Substitutions in a minibinder against sarcosine oxidase subunit gamma

The target was sarcosine oxidase subunit gamma from Rhodospirillales.

Target sequence: MLDVSLPALRAMAHFAPLPIRSIASLASRQPVGLELPSAGKRLGNILWNGPNSWLFLDTEAAELAARIGASVTDQSDGLFSFAVTGPFAVVILKKLLPIDIERFAPDDVAITSAAHIGVRVWREGDAYILACFRSFAGALHHALAEAAEEFTSGRG

Starting binder, 87 residues: NSKSDDRTLLKAFREVFEEALERVEEEPEEVEALAKKLVKIGEGGRPGEYAEKFYRAFEAYREGKISAEEAKRRIREVIREADRELA

Predicted complex (target, then binder):
Amino acid sequence: MLDVSLPALRAMAHFAPLPIRSIASLASRQPVGLELPSAGKRLGNILWNGPNSWLFLDTEAAELAARIGASVTDQSDGLFSFAVTGPFAVVILKKLLPIDIERFAPDDVAITSAAHIGVRVWREGDAYILACFRSFAGALHHALAEAAEEFTSGRG
Amino acid sequence: NSKSDDRTLLKAFREVFEEALERVEEEPEEVEALAKKLVKIGEGGRPGEYAEKFYRAFEAYREGKISAEEAKRRIREVIREADRELA
């Protein structure tokens, strides 16, 4: 676990890997008896995840599959997430993400890139959550650290 | 662009100024490091002007020219000015 923390900037931004959480992935071209969010949005714990695709946060895939009678994939170990918080979170993310993060509403979801790494972006309270495939977690952390270091690397 | 970037940056600075008020007496080295960093980051723009005012109030306190209470009062005024610009 890497925590990008500089003495003068600990209060400015904080990057924390999140614990593994139960995440279920639904891909379906057919109705499944649930209200699902439209493109670029979340509805409660359900995130839009591309055409005909949704992620269910904090949800056991087997339980969801049984409830809706559809095939659901367990993504709990396939995705790795970072929470970005602090006064400089938006400043850093604005440099890293090609989206208008300043206007990112609480129910917005984006599929985009950070330093050529595919990420999903959403909000949880004051935190911005960036999730990538687990194999890219180290590279994403490095990109976040590098983006933050730009403010502090010169020290004067 | 540069105006949009300045607004985003000033919002971040303003939050740091407020957090620093809590640490003026207890963590003077950290406050000095924050102030110097913000001046550098904001150099050449409006955020830097606010950071300079913040730094000067703190520096006057560190040099013994004003009390901690007077330094905090001046910093609160910087915050109020920033809030008016951000409104």
């Amino acid at each position: 676990m890497l925590d990008v923390s500089l003495p003068a900037l600990r209060a400015m931004a904080h990057f924390a890997p999140l614990p593994i959480r139960s995440i279920a992935s639904l891909a379906s071209r057919q109705p499944v008896g649930l209200e699902l969010p439209s493109a670029g949005k979340r509805l409660g714990n359900i995130l839009w995840n591309g055409p005909n695709s949704w992620l269910f946060l904090d949800t056991e895939a087997a339980e969801l599959a049984a409830r809706i009678g559809a095939s659901v994939t367990d993504q709990s170990d396939g995705l790795f997430s970072f929470a970005v918080t602090g006064p400089f979170a938006v400043v850093i993310l604005k440099k890293l993400l090609p989206i208008d993060i300043e206007r990112f509403a609480p129910d917005d979801v984006a599929i985009t890139s950070a330093a050529h790494i595919g990420v999903r972006v959403w909000r949880e309270g004051d935190a911005y959550i960036l999730a990538c495939f687990r194999s890219f977690a180290g590279a994403l952390h490095h990109a976040l650290a590098e983006a933050a270091e730009e403010f502090t690397s010169g020290r004067g | 662009n540069s105006k949009s970037d300045d607004r985003t940056l000033l919002k971040a600075f303003r939050e740091v100024f407020e957090e620093a008020l809590e640490r003026v007496e207890e963590e003077p080295e950290e406050v000095e490091a924050l102030a110097k960093k913000l001046v550098k980051i904001g150099e050449g723009g409006r955020p830097g002007e606010y950071a300079e005012k913040f730094y000067r109030a703190f520096e006057a306190y560190r040099e013994g020219k004003i009390s901690a209470e007077e330094a905090k009062r001046r910093i609160r005024e910087v915050i109020r000015e920033a809030d008016r610009e951000l409104a």

All structures and effects on binding described here were computed, and none has been tested experimentally.

The first variant, F13M, replaced a phenylalanine in the binder's first helix that lay against target Phe88. In simulations of the complex, it bound more favorably than the starting design and became the reference. The methionine only grazed Phe88, while binder Glu30 reached target Pro7. A flexible side chain may have let the helices settle differently.

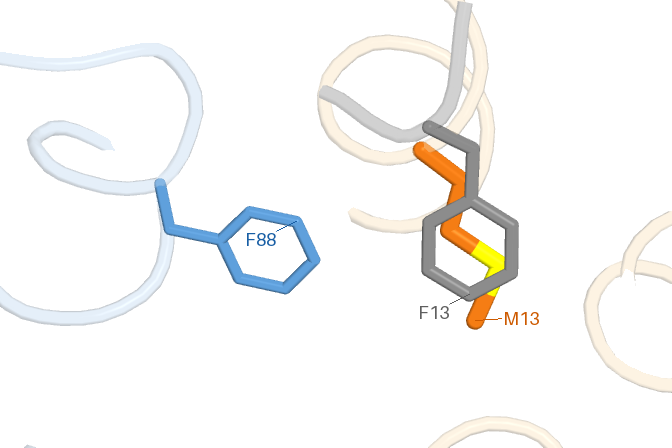
F13M beside target Phe88, with the old side chain in gray, the new one in orange and the target's residues in blue. These views use one predicted model apiece and draw its polar contacts as dashes; some don't hold up in repeat predictions, and the text doesn't count them.

A12P changed a first-helix alanine that also rested on target Phe88. The computed verdict was worse, and the reference stood. Proline touched target Pro87 and Phe88, but binder Thr8 lost target Val91 and binder Leu9 lost Phe88. Lacking an amide hydrogen, proline probably disturbed the helix.

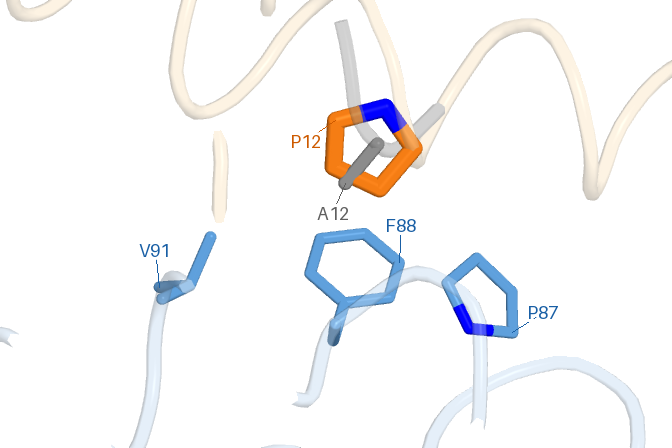
A12P with target Pro87, Phe88 and Val91.

T8A/E30D/A33V involved both interface helices. Binder Thr8 had touched target Val90 and Val91 and hydrogen-bonded to Lys94 and Glu102. On the second helix, Glu30 had met target Pro7, and Ala33 had no lasting partner. Predicted binding was far stronger, and all three substitutions were carried forward. Binder Ala8 touched only target Lys94, while Asp30 met target Ala8 and Val33 covered target Ala8 and Leu9. Binder Leu34 also gained target Leu9, and binder Lys37 bonded to the backbone of target Ser153. Better nonpolar packing along the second helix plausibly helped, though no substitution was tested alone.

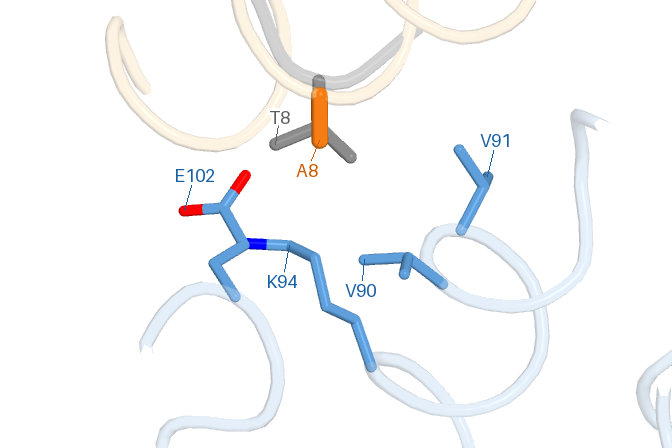
T8A with target Val90, Val91, Lys94 and Glu102.

E19Y replaced a first-helix glutamate that brushed target Ala11 and Pro87. This variant's binding was assessed in the model as stronger, making it the new reference. Tyrosine settled against Ala11, whose methyl group presumably suited a ring better than a carboxylate.

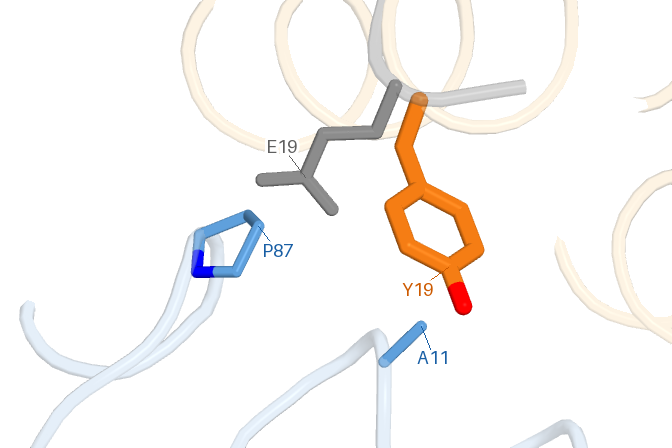
E19Y with target Ala11 and Pro87.

In A8Y/A12H/L34I, the outgoing binder residues had touched target Lys94, Phe88 and the Leu9/Ala11/Met12 patch, respectively. In simulations the variant bound far less favorably than the reference and was dropped. It could not be placed reliably on the target. Rings in place of alanines may have crowded the interface, but the cause could not be isolated.

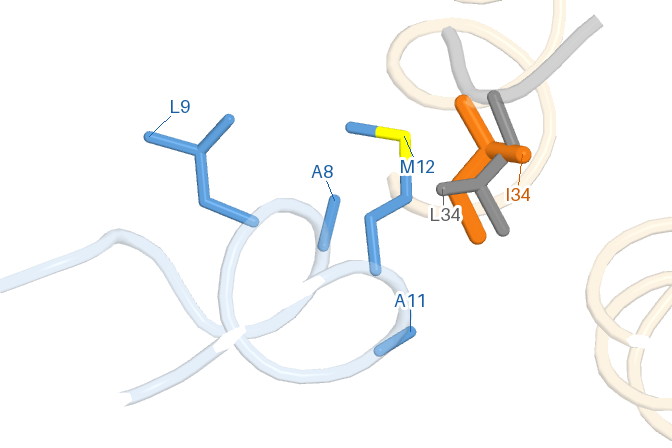
L34I with target Ala8, Leu9, Ala11 and Met12.

D30E/L34A/K40R altered the second helix, where Asp30 had touched target Ala8, Leu34 the patch around target Met12, and Lys40 target Gly156. The prediction was far worse, so the reference stayed. Glu30 and Ala34 only skimmed target Leu9, Arg40 found no stable partner, and binder Val33 lost target Leu6 and Ala8. Removing the leucine's hydrophobic bulk was a likely contributor.

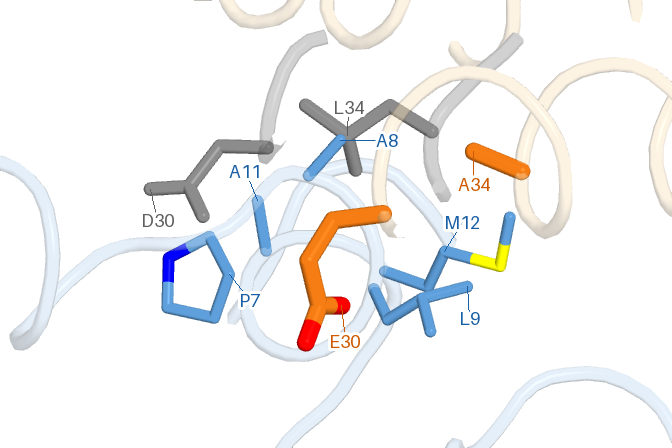
L34A and D30E with target Pro7, Ala8, Leu9, Ala11 and Met12.

A8N/M13L/K40L replaced binder residues that had rested against target Lys94, grazed Phe88 and met Gly156, respectively. Modeled binding strength seemed far below the reference, and the variant was set aside. Asn8 hydrogen-bonded to target Glu102, Leu13 remained marginal at Phe88, and Leu40 hardly reached Gly156. These modest changes did not explain so large a drop.

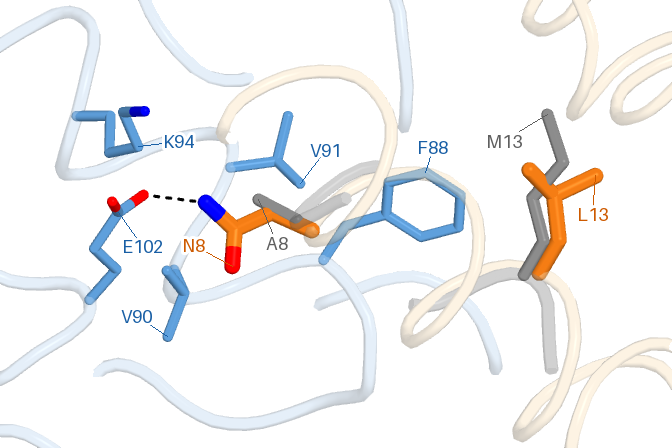
A8N and M13L with target Phe88, Val90, Val91, Lys94 and Glu102.

A12L enlarged the binder alanine facing target Phe88. Its computed binding proved far weaker than that of the reference, which was retained. The binder adopted a different pose, with Leu12 against target Phe80, Phe82, Ala137, Gly138 and His141. The original site apparently had too little room for leucine.

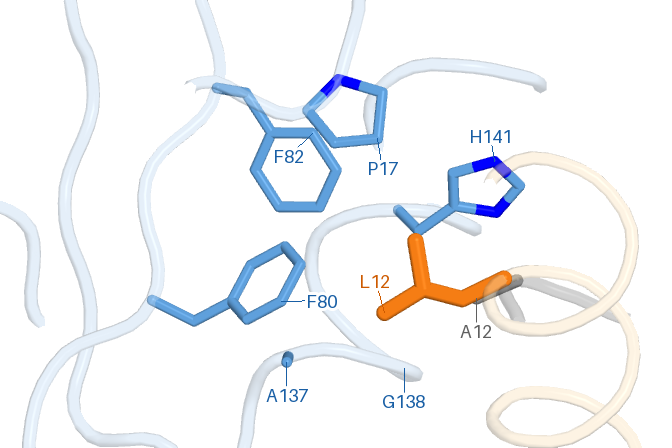
A12L with target Pro17, Phe80, Phe82, Ala137, Gly138 and His141, the old binder laid onto the new pose.

V33L lengthened a binder residue that now spanned target Leu6, Ala8 and Leu9. In simulations it bound about as favorably as the reference, so valine stayed. Leucine retained only target Leu9. Binder Ala12 gained target Pro87, while binder Leu34 lost target Leu9 and binder Ile41 lost Phe88. Either aliphatic side chain appeared adequate here.

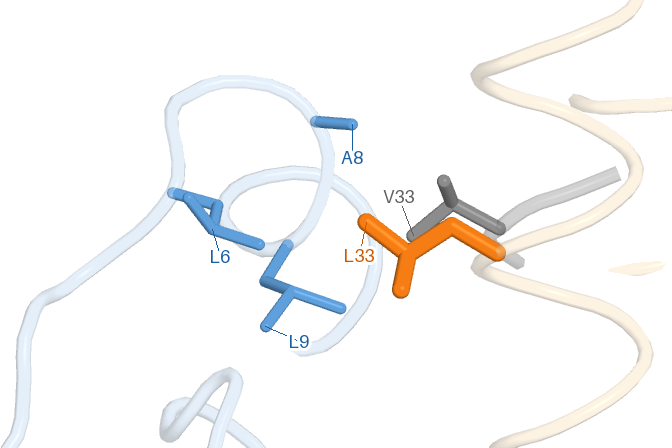
V33L with target Leu6, Ala8 and Leu9.

A8S/V16M/D30E changed the binder alanine at target Lys94, the valine against target Met12, Pro87 and Phe88, and the aspartate at target Ala8. The computed call was worse, leaving the reference in place. Ser8 hydrogen-bonded to target Lys94 and Glu102, Met16 added target Ala11, and Glu30 moved to target Pro7. However, binder Val33 lost target Ala8, and binder Leu34 lost target Leu9 and Ala11. Looser second-helix packing may have outweighed the additions.

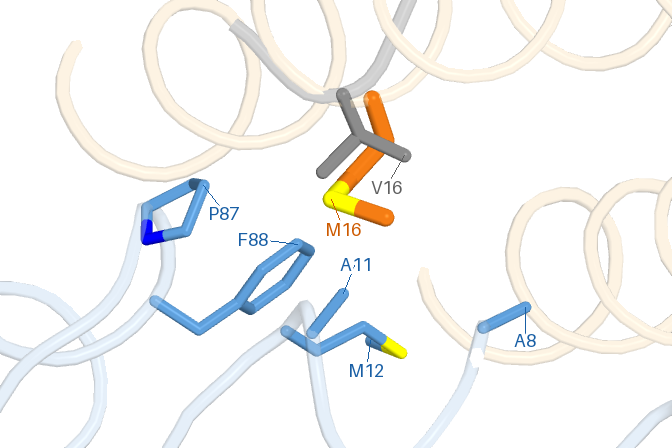
V16M with target Ala8, Ala11, Met12, Pro87 and Phe88.

A8R put arginine in place of the binder alanine touching target Lys94. Predicted binding strength fell below the reference, and it was not adopted. Arginine reached target Val91 and formed a salt bridge with Glu102, but brought its positive charge close to Lys94. That lysine lost its hydrogen bond to binder Ser4 and its salt bridge to binder Asp5, suggesting that repulsion and crowding cost more than the new pairing returned.

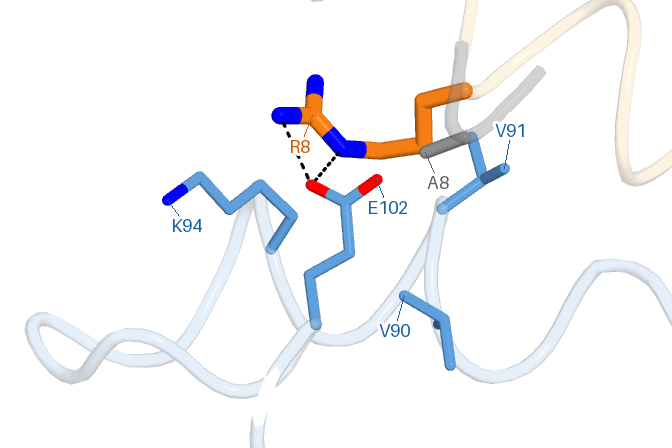
A8R with target Val90, Val91, Lys94 and Glu102.

A8L replaced the same alanine beside target Lys94 with leucine. Its binding was estimated to be on par with the reference, which was kept. Leucine contacted target Val90, Val91 and Glu102, while binder Ser4 lost its bond to Lys94. The position evidently had room for a larger neutral group, with gains and losses perhaps canceling.

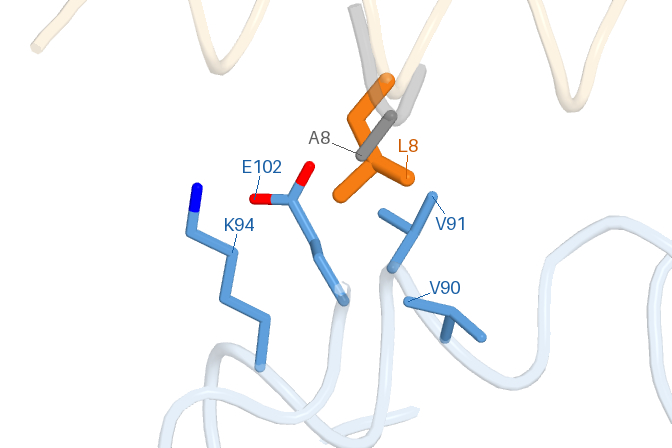
A8L with target Val90, Val91, Lys94 and Glu102.

D30I/K37I/L38K again changed the second helix. Asp30 had touched target Ala8, and Leu38 target Met12 and Phe88. Lys37 had lain along target Leu9 and Phe151 while hydrogen-bonding to the backbone of Glu150 and Ser153. In simulations this variant bound far less favorably and was discarded. No dependable binding arrangement emerged. Losing the lysine's bonds and placing a charge against a hydrophobic patch could both have contributed.

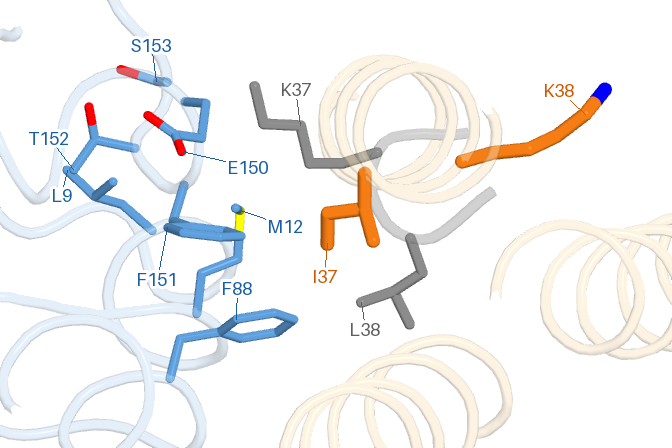
K37I and L38K with target Leu9, Met12, Phe88, Glu150, Phe151, Thr152 and Ser153.

K37L changed only that binder lysine, with its nonpolar contacts and bonds to the target backbone. The predicted outcome was far worse, and the reference held. Leucine touched only target Thr152, and binder Val33 and Leu34 both lost target Leu9. The lysine's amino group had probably anchored the helix to backbone carbonyls, which leucine could not do.

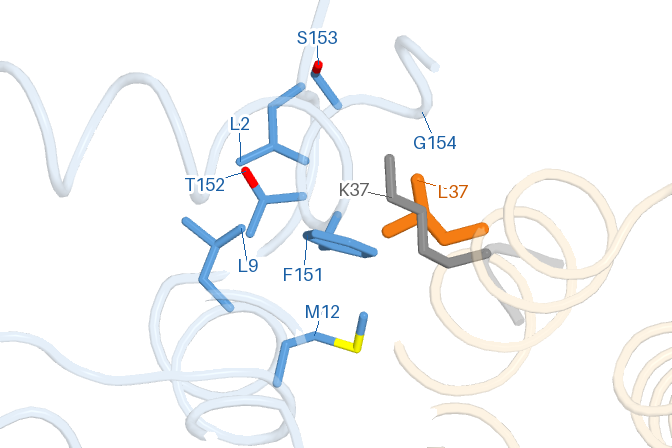
K37L with target Leu2, Leu9, Met12, Phe151, Thr152, Ser153 and Gly154.

D5Q neutralized a first-helix aspartate that formed a salt bridge with target Lys94. Computed binding strength seemed level with the reference, and aspartate remained. Glutamine scarcely contacted the lysine, so this salt bridge at the edge of the interface probably contributed little.

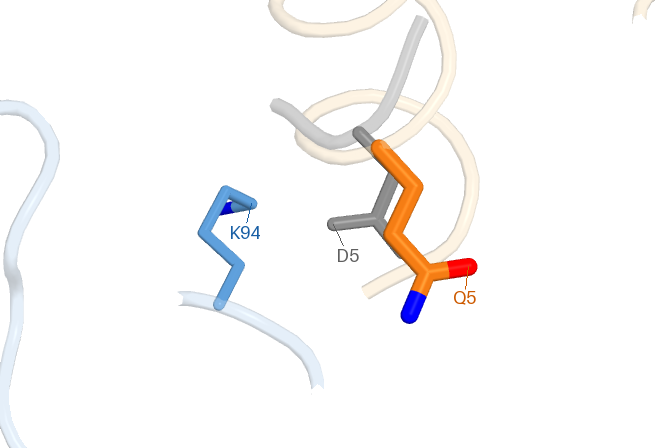
D5Q with target Lys94.

A12W placed tryptophan where binder Ala12 met target Phe88. Binding was assessed in the model as far weaker, and the alanine stayed. The variant found no convincing position on the target, consistent with a gap too tight for an indole ring.

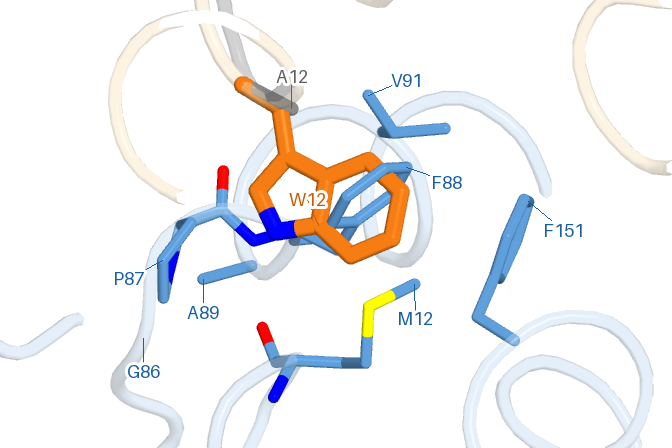
A12W with target Met12, Gly86, Pro87, Phe88, Ala89, Val91 and Phe151, the variant laid onto the earlier design's pose.

L9V/A12L/Y19E replaced binder Leu9 and Ala12, both against target Phe88, and Tyr19, against target Ala11. In simulations it bound far less favorably than the reference and was rejected. Its placement was again uncertain. A12L alone had caused a large predicted loss, and undoing E19Y may have added to it, while the effect of L9V remained unknown.

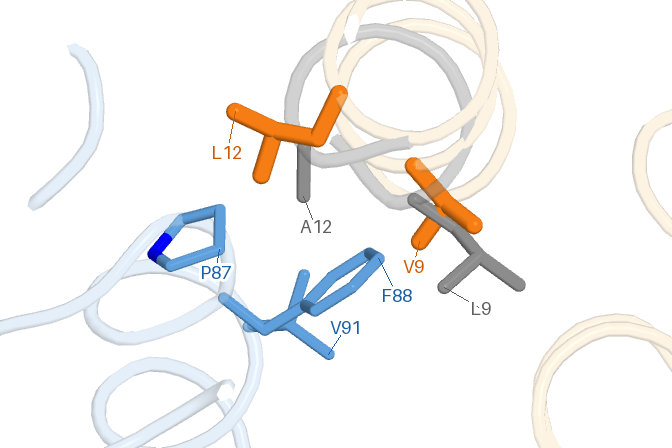
A12L and L9V with target Pro87, Phe88 and Val91.

K37N substituted a shorter polar residue for the binder lysine bonded to the backbone of target Glu150 and Ser153. The computed call was worse, so lysine was kept. Asparagine still touched target Leu9 and bonded to the Phe151 backbone instead, but binder Val16 and Leu38 lost target Met12. Hydrogen bonding may explain why it fared less poorly than leucine, although it lacked lysine's reach and charge.

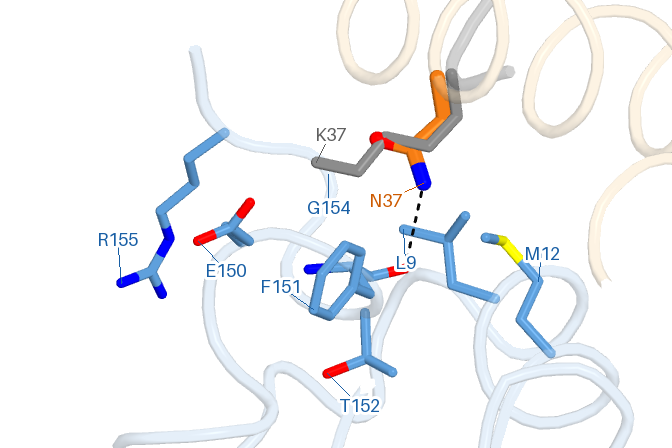
K37N with target Leu9, Met12, Glu150, Phe151, Thr152, Gly154 and Arg155.

The best design overall carried T8A/F13M/E19Y/E30D/A33V. It was predicted to bind far better than the starting design, with a confidently modeled interface.

Final binder: NSKSDDRALLKAMREVFEYALERVEEEPEDVEVLAKKLVKIGEGGRPGEYAEKFYRAFEAYREGKISAEEAKRRIREVIREADRELA

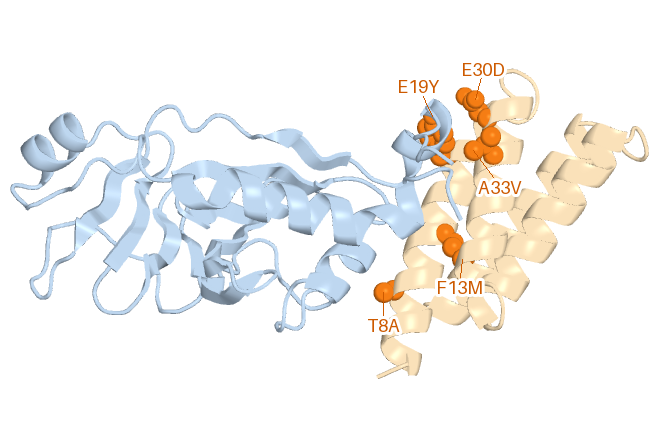
The whole final complex, with the target in pale blue, the binder in pale orange and side chains that differ from the start as orange spheres.

The predictions favored a binder that covered target Phe88 and the neighboring Leu6, Ala8, Leu9, Ala11 and Met12 with well-fitted nonpolar side chains. Binder Leu9, Val16, Leu34, Leu38 and Ile41 supplied much of this surface, though none was varied alone. Valine or leucine served at binder position 33, tyrosine was preferred to glutamate at 19, and methionine to phenylalanine at 13. The clearest preferences were for alanine at 12, tight against target Phe88, and lysine at 37, long enough to lie along target Leu9 and Phe151 and bond to the nearby backbone.

Polar contacts around target Lys94 and Glu102 appeared less valuable, since alanine or leucine sufficed at binder position 8 and the salt bridge from Asp5 was dispensable. The models argued against bulk or proline at 12, a shorter, uncharged residue at 37 and a positive charge at 8, and, more tentatively, against shrinking Leu34 or putting a charge at 38.